The target is an MBL fold metallo-hydrolase from a bacterium, possibly one domain of a longer protein. Enzymes of this fold typically hold metal ions in a histidine-rich active site.

Target sequence: MILETLEVGPLAVNCYVLGSRDGGEGVIIDPGDEPDEIMRVVKAHRLSGKIRYILATHGHFDHVGAAKRLKELTSAPFLIHKNDLELLDILEEQAGYFGCPEVEKPHVDRFVVDGDVISFDNIELRVAHTPGHSKGGVCYLTEDRVFVGDTLFAGSVGRTDFPGCSSEELANSIRSKLLSLGDGVKVYPGHGPTTTIGRERRSNPFLVGLRF

The binder is a nanobody of 125 residues, and both chains are numbered sequentially as shown.

Starting design: QVQLQESGGGLVQAGGSLRLSCAASGRTSSISLMGWFRKAPGKEREFVAAINWSDDIIYYADSVKGRFAFSRDNAKNTVYLQMNSLKPEDTAVYYCVAPGSGPDDSSPGKAQPYWGQGTQVTVSS

A model of the two together, with the target as the first chain:
Amino acid sequence: MILETLEVGPLAVNCYVLGSRDGGEGVIIDPGDEPDEIMRVVKAHRLSGKIRYILATHGHFDHVGAAKRLKELTSAPFLIHKNDLELLDILEEQAGYFGCPEVEKPHVDRFVVDGDVISFDNIELRVAHTPGHSKGGVCYLTEDRVFVGDTLFAGSVGRTDFPGCSSEELANSIRSKLLSLGDGVKVYPGHGPTTTIGRERRSNPFLVGLRF
Amino acid sequence: QVQLQESGGGLVQAGGSLRLSCAASGRTSSISLMGWFRKAPGKEREFVAAINWSDDIIYYADSVKGRFAFSRDNAKNTVYLQMNSLKPEDTAVYYCVAPGSGPDDSSPGKAQPYWGQGTQVTVSS
Repeated sequence: MILETLEVGPLAVNCYVLGSRDGGEGVIIDPGDEPDEIMRVVKAHRLSGKIRYILATHGHFDHVGAAKRLKELTSAPFLIHKNDLELLDILEEQAGYFGCPEVEKPHVDRFVVDGDVISFDNIELRVAHTPGHSKGGVCYLTEDRVFVGDTLFAGSVGRTDFPGCSSEELANSIRSKLLSLGDGVKVYPGHGPTTTIGRERRSNPFLVGLRF
Repeated sequence: QVQLQESGGGLVQAGGSLRLSCAASGRTSSISLMGWFRKAPGKEREFVAAINWSDDIIYYADSVKGRFAFSRDNAKNTVYLQMNSLKPEDTAVYYCVAPGSGPDDSSPGKAQPYWGQGTQVTVSS
């Protein structure tokens, strides 16, 4: 499996480009900005014309800001959890607040829900609904990797101080959907370095007191 | 925001005792947990002990159970770690931590864990 990480935009969001193989099918997770750089990576792995889905972990502007342009460039559908539609409704205002007024709202082609399976070639991504940082936050899971957006980070968790957030929901999501995974499962967050479930179980101060 | 000040570290012989303190100041109403982690040279930072504010449940790492005792003084927003029967492997910098749910000026998507500056504990054999 091909996995490329790009840090994009002024908030340094991790965009993930997944491919089954060079010249195979692929997906793009959290295309926050810099659509031309994302497409350069897509083309370098010969995934042009074979991007099957554009996936969002959640609807904050820094994770979806290039989604409209990438739909045009790839003809791939854009998928998000329906509970983050209200974030998309305020996308341009939120981006303007952070000095990014060029962000345009993407049309949502399909909703994901908890337990969905998204496939490209022989690769399967399972969807886990993990609300707390947003109402529609999701993780995308393979056998040994999880793409968590802003639910879990190396040494931290998603902030929950905005309207529509819930620290209680976030803790429940991490406990039930992430800490149930094996210690060797690699965590690919929306910001910052990769980690593992085991490392965060042992050393993440936000996870103290969560039942295992 | 929240500031944490540790004290009570020092040099002690194996079998001895020390008492660490951590005083919290600032916007302490957002604190739901306070605790201690430690960092020894060449090792990753590890959990030691913590208390959950909402239910007063205290958590200990297995390596310190029965030797360390956690307590708090709510009037002073202060927690204490009584460390007894100290061993050379307890040598580390001990950090107080209070996980927050609020903004991090340097990481817009991340909650800010509030850390103290650390206090050195050295246990000689």

Every structure described here is a computer model, and every verdict on binding comes from computation on such models, not from an experiment.

In its modelled pose, the starting design uses both its framework and its long CDR3. On one side, L33 of CDR1, Y59 of CDR2 and framework residues F37 and F47 gather around the target's V208, while E44 forms salt bridges with the target's R199 and R202. V97, P99, P113 and W115 cover the target's P205, and P99 and P113 also reach F206. Further along CDR3, P108 lies on L11, G109 pairs backbone to backbone with R159, K110 rests on F153 and H191, and A111 makes backbone hydrogen bonds to S156 and V157. This design is the first parent. Each candidate is compared with the current parent and replaces it only if it is predicted to be better.

The first candidate carries the mutations L33Y, G109R and P113N. In the parent, L33 covers V208, G109 offers only its backbone to R159, and P113 sits against P205 and F206. The candidate is a far poorer predicted binder, and the parent stays. Its modelled pose is too uncertain for new contacts to be read. One plausible factor is the bulk of arginine at a position that had no side chain.

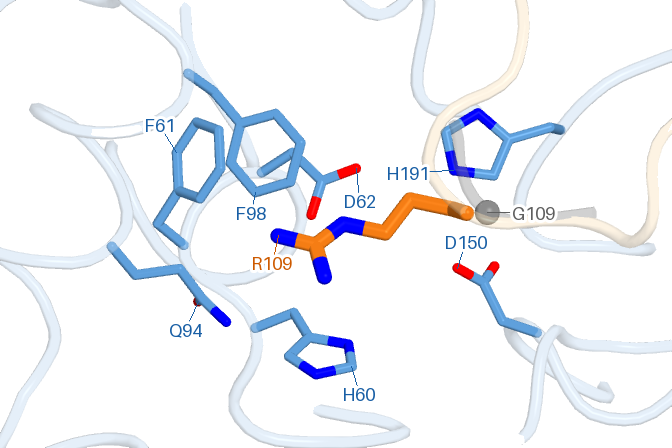
Close-up of G109R, with the old side chain in gray, the new one in orange and target residues including D62, D150 and H191 in blue. Here and below, any dashes link polar atoms that lie close in one sampled model; the description keeps to bonds found in a majority of the models.

The next candidate combines P99D, S101F and K110T. P99 lies on P205 and F206, S101 grazes R159, T160 and D161, and K110 spans F153 and H191. Together the mutations are predicted to be severely damaging, so the parent is kept. F101 gains firm contact with R159 and D161, but D99 keeps only F206, T110 keeps only F153, and E44 loses its salt bridge with R199. A charged aspartate is probably a poor partner for the greasy P205 and F206.

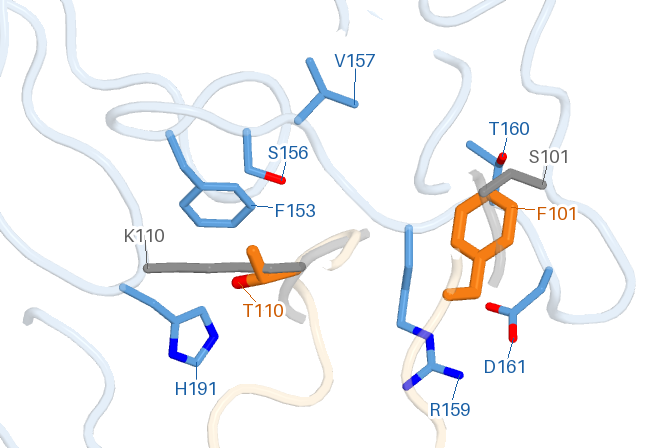
Close-up of K110T and S101F beside the target's F153, R159, D161 and H191.

Y59F, G100A, S101T and P113W come next. Y59 rests on V208 and G209, G100 brushes F206, S101 skims R159, T160 and D161, and P113 touches P205 and F206. This candidate is expected to be a much weaker binder and is not carried forward. No dependable pose emerges, so the individual effects stay hidden. Tryptophan is far larger than proline, which may be too much beside P205 and F206.

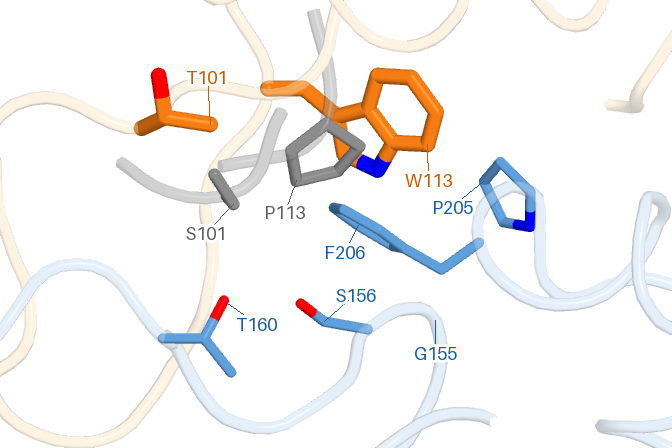
Close-up of P113W and S101T near the target's T160, P205 and F206.

Another candidate changes the same proline-lined region with P99I and P113V, both replacing residues that lie on P205 and F206. The pair is predicted to be tolerated: the candidate is about level with the parent, which stays in place. I99 keeps both contacts, whereas V113 keeps only F206, and L33 no longer rests on V208. The likely reason for the small effect is that both new side chains are still nonpolar and modest in size.

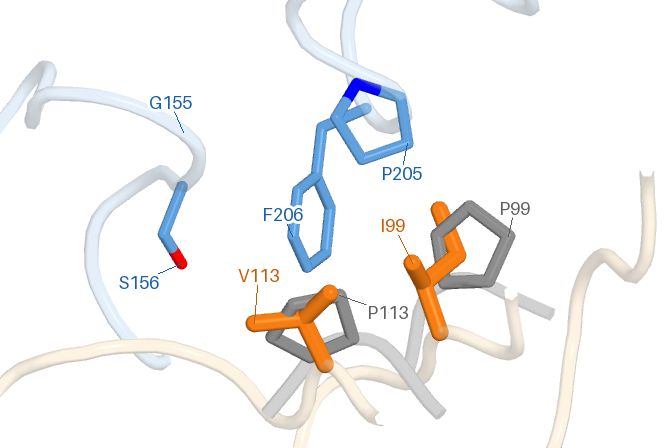
Close-up of P113V and P99I against the target's P205 and F206.

G102R, P108L, G109K and P113N are then tried together. G102 only skims D161, P108 covers L11, G109 pairs with R159 through its backbone, and P113 lies on P205 and F206. The candidate is a far poorer predicted binder, and the parent remains. Yet several contacts appear. K109 forms a salt bridge with D62, touches H191 and keeps the backbone pairing, while the side chain of N113 hydrogen-bonds to the backbone of G155 and still meets P205 and F206. L108 loses L11 but makes a backbone hydrogen bond to R159, and R102 still only skims D161. These contacts do not explain so large a drop.

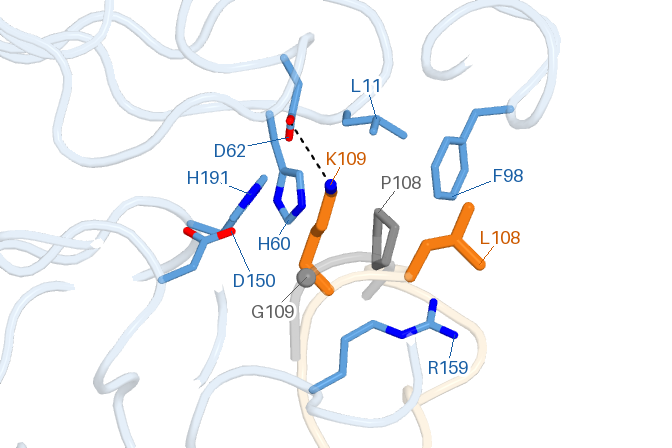
Close-up of G109K and P108L around the target's L11, D62, R159 and H191.

The next set is L33A, S101W and G102D. L33 covers V208, S101 grazes R159, T160 and D161, and G102 brushes D161. These mutations are predicted to be strongly damaging, and none is retained. W101 now lies broadly over R159, T160 and D161, but D102 has no lasting contact. A33 touches L210 instead of V208, and V97 and P99 both leave P205. The smaller alanine probably fills the space near V208 less well, though the other two mutations may contribute.

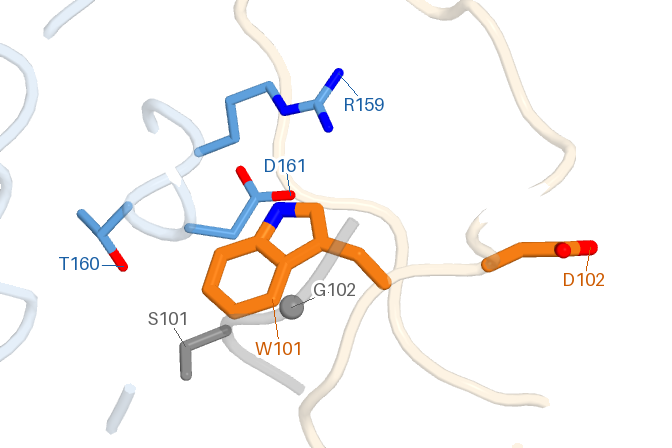
Close-up of S101W and G102D at the target's R159, T160 and D161, with the old binder laid onto the new pose.

L33A returns with a different partner, G109H. Once more, L33 is the residue on V208 and G109 the one paired with R159 through its backbone. The candidate is a plainly poorer predicted binder, so the parent is unchanged. H109 reaches L11 and H191 and preserves the backbone pairing, but A33 finds no steady partner, and V97 and P99 again lose P205. As before, alanine is likely too small to replace leucine here.

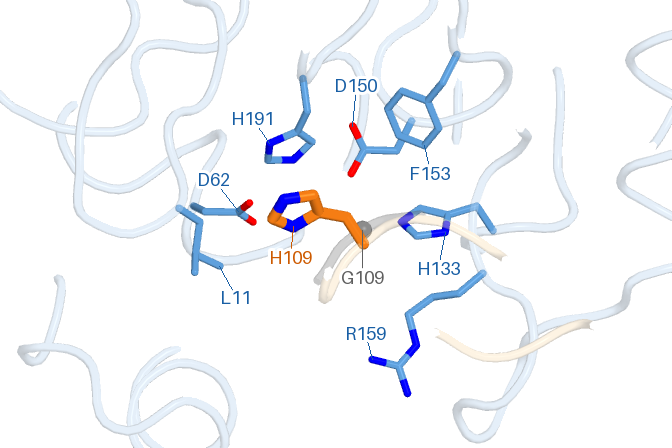
Close-up of G109H near the target's L11, R159 and H191.

Two leucines are introduced by K110L and P113L. K110 rests on F153 and H191, and P113 on P205 and F206. The expected result is a much weaker binder, and the parent is kept. On paper little is missing: L110 holds F153 and H191 and adds S156, and L113 retains both of its partners. The contacts therefore do not account for the drop, and the pair cannot be separated.

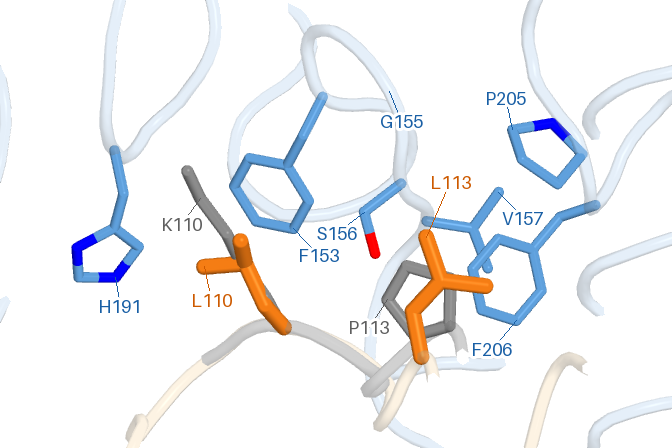
Close-up of K110L and P113L with the target's F153, H191, P205 and F206.

The following candidate moves to CDR2 with N52E and I57T, at two positions without steady target contact. It is a better predicted binder and becomes the new parent, carrying both mutations. E52 only grazes G209, T57 still touches nothing, and P103 in CDR3 now rests on R159. An added negative charge may suit a target surface rich in arginines, but no new salt bridge is seen and the contacts explain little.

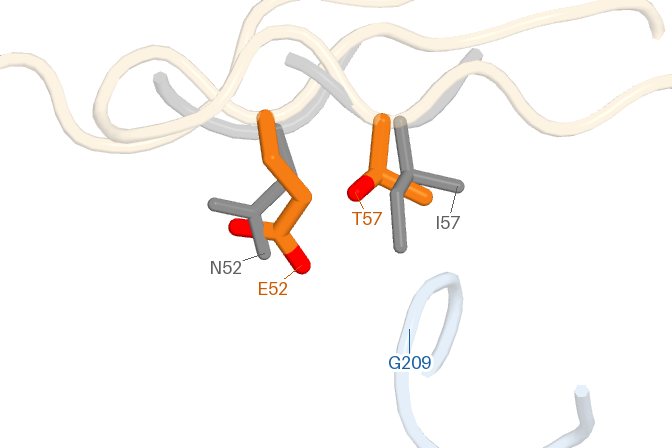
Close-up of N52E and I57T near the target's G209.

From this parent, a candidate takes A111L, Q112K and P113A. A111 hydrogen-bonds through its backbone to S156 and V157 and lies against V157 and F206; Q112 grazes F206, and P113 now touches F206 alone. The combination is predicted to be advantageous, and all three mutations are carried forward. L111 keeps both backbone bonds and extends its packing to R159, while K112 and A113 hold their earlier contacts. F47 gains a backbone pairing with R202, and K110 exchanges H191 for S156. Leucine's larger nonpolar surface is a reasonable partial explanation.

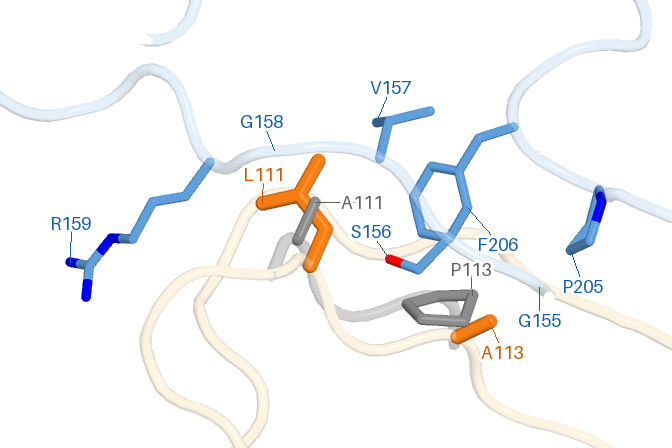
Close-up of A111L and P113A beside the target's V157, R159 and F206.

K110G and L111M follow. K110 lies on F153 and S156, and L111 covers V157, R159 and F206 while its backbone bonds to S156 and V157. The outcome is essentially neutral, and the parent stays. M111 preserves all of these contacts and adds G158, whereas G110 merely skims its neighbors, and P108 loses contacts with F98 and R159. Methionine, also long and nonpolar, probably replaces leucine without much cost.

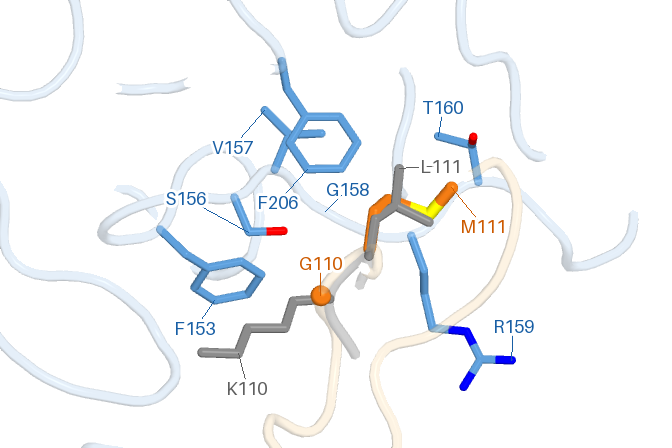
Close-up of L111M and K110G among the target's F153, S156, R159 and F206.

Four mutations come next: S32T, G100S, S107R and K110R. S32 has no steady contact, G100 grazes F206, S107 grazes H191, and K110 rests on F153 and S156. The candidate is expected to be a stronger binder and becomes the parent with all four. R110 holds the same two residues, S100 still only brushes F206, and neither T32 nor R107 has a steady contact. Elsewhere, E44 regains its salt bridge with R199 and P108 reaches H191. The restored charge pairing may help, but no single mutation can be credited.

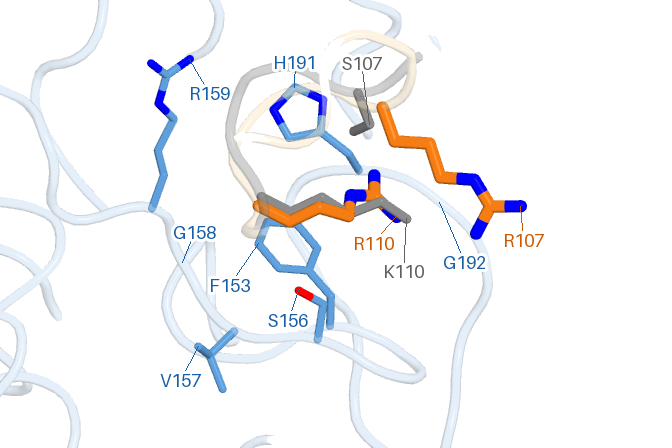
Close-up of K110R and S107R near the target's F153, S156 and H191.

Y59V, G109D and L111Y are tested on this parent. Y59 covers V208, G209 and F212, G109 pairs with R159 through its backbone, and L111 combines its two backbone bonds with packing on V157, R159 and F206. Together they are predicted to be severely damaging and are dropped. Y111 gains hydrogen bonds to T160 but loses the backbone pairing with V157, and V59 leaves V208 and G209. D109 sits near D150, where two negative charges likely repel, although positively charged residues at 109 fare no better.

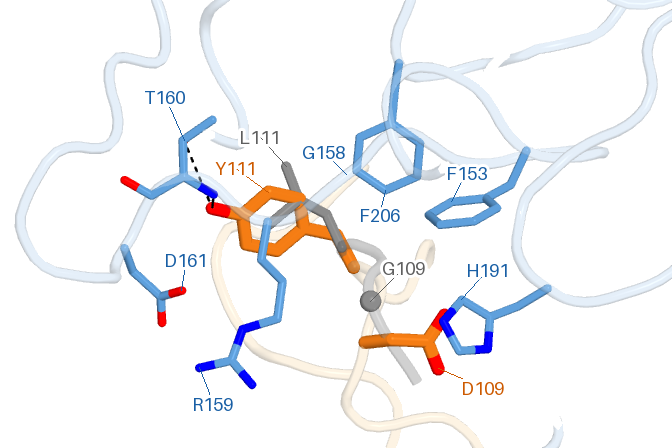
Close-up of L111Y and G109D around the target's R159, T160 and H191.

A further candidate carries P103F, P108N and R110Y. P103 rests on R159 and D161, P108 on L11 and H191, and R110 on F153 and S156. It is a poorer predicted binder, and the parent is retained. Y110 keeps both partners, but F103 only skims D161, N108 exchanges its packing for a backbone hydrogen bond to H191, and E44 loses R199. Polar asparagine is probably a weaker match for L11 than proline.

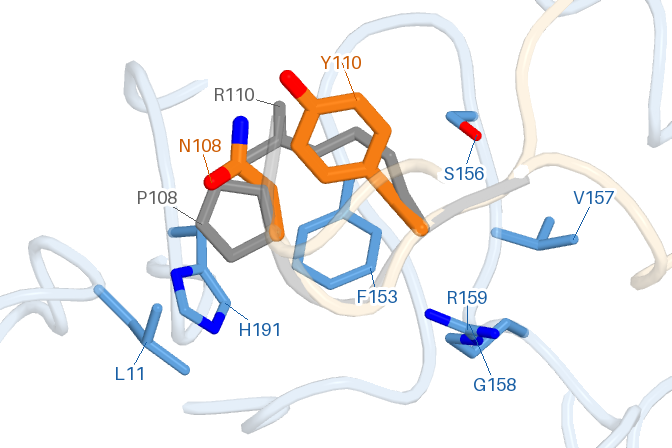
Close-up of R110Y and P108N with the target's L11, F153, S156 and H191.

P99F, R110V and K112F make up the next candidate. P99 lies on P205 and F206, R110 on F153 and S156, and K112 grazes F206. The set is predicted to be highly damaging, and the parent is unchanged. The model settles on no reliable pose, so lost contacts cannot be listed. Two bulky aromatic rings near F206 may crowd the interface, but this remains a guess.

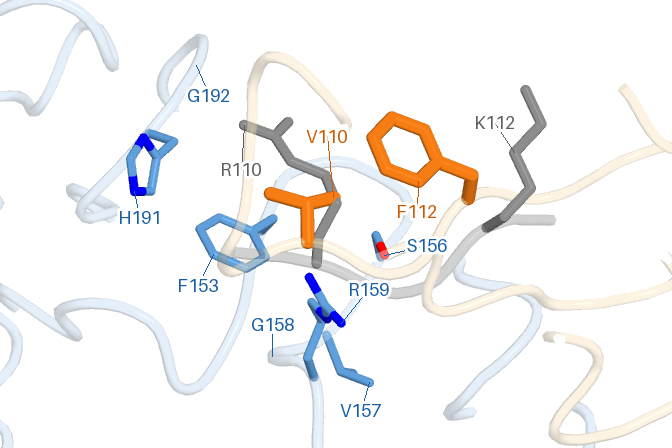
Close-up of R110V and K112F near the target's F153, S156 and R159.

The best design overall is thus the parent that gained S32T, G100S, S107R and K110R, on top of N52E, I57T, A111L, Q112K and P113A. It is predicted to bind far more strongly than the starting design.

Final design: QVQLQESGGGLVQAGGSLRLSCAASGRTSSITLMGWFRKAPGKEREFVAAIEWSDDTIYYADSVKGRFAFSRDNAKNTVYLQMNSLKPEDTAVYYCVAPSSGPDDSRPGRLKAYWGQGTQVTVSS

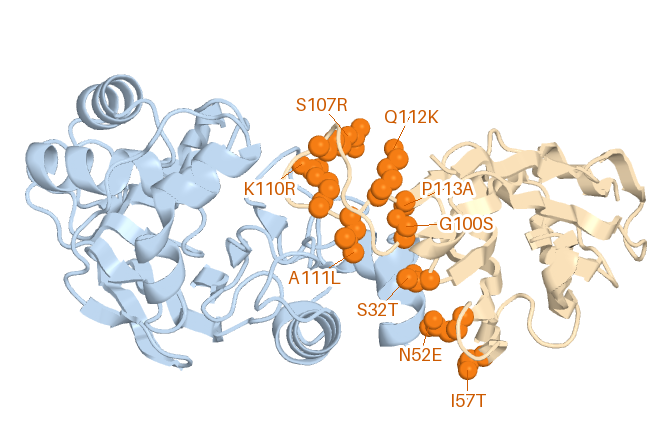
The whole final complex, with the target in pale blue, the binder in pale orange and the side chains that differ from the start as orange spheres.

Taken together, the predictions favor a binder that covers V208, P205 and F206 with nonpolar side chains of fitting size. Leucine at 33 is favored over alanine or tyrosine, and tyrosine at 59 over phenylalanine or valine, though always in mixed sets. Position 99 accepts proline or isoleucine, but aspartate and phenylalanine appear only in failing candidates. At 113, proline, valine and alanine are compatible with good predictions, while asparagine, leucine and tryptophan are not. Position 111 favors a long, flexible nonpolar side chain, leucine or methionine, that keeps the backbone bonds to S156 and V157; tyrosine coincides with a large loss. Glycine at 109 is best left alone, since arginine, lysine, histidine and aspartate all accompany poorer predictions, as do both replacements of P108. Position 110 is less clear: lysine, arginine and even glycine are acceptable, while threonine, leucine, tyrosine and valine occur in weaker sets. An acid at 44 suits R199 and R202. Above all, added contacts alone are no guarantee, because several candidates gain them and are still predicted to bind less well.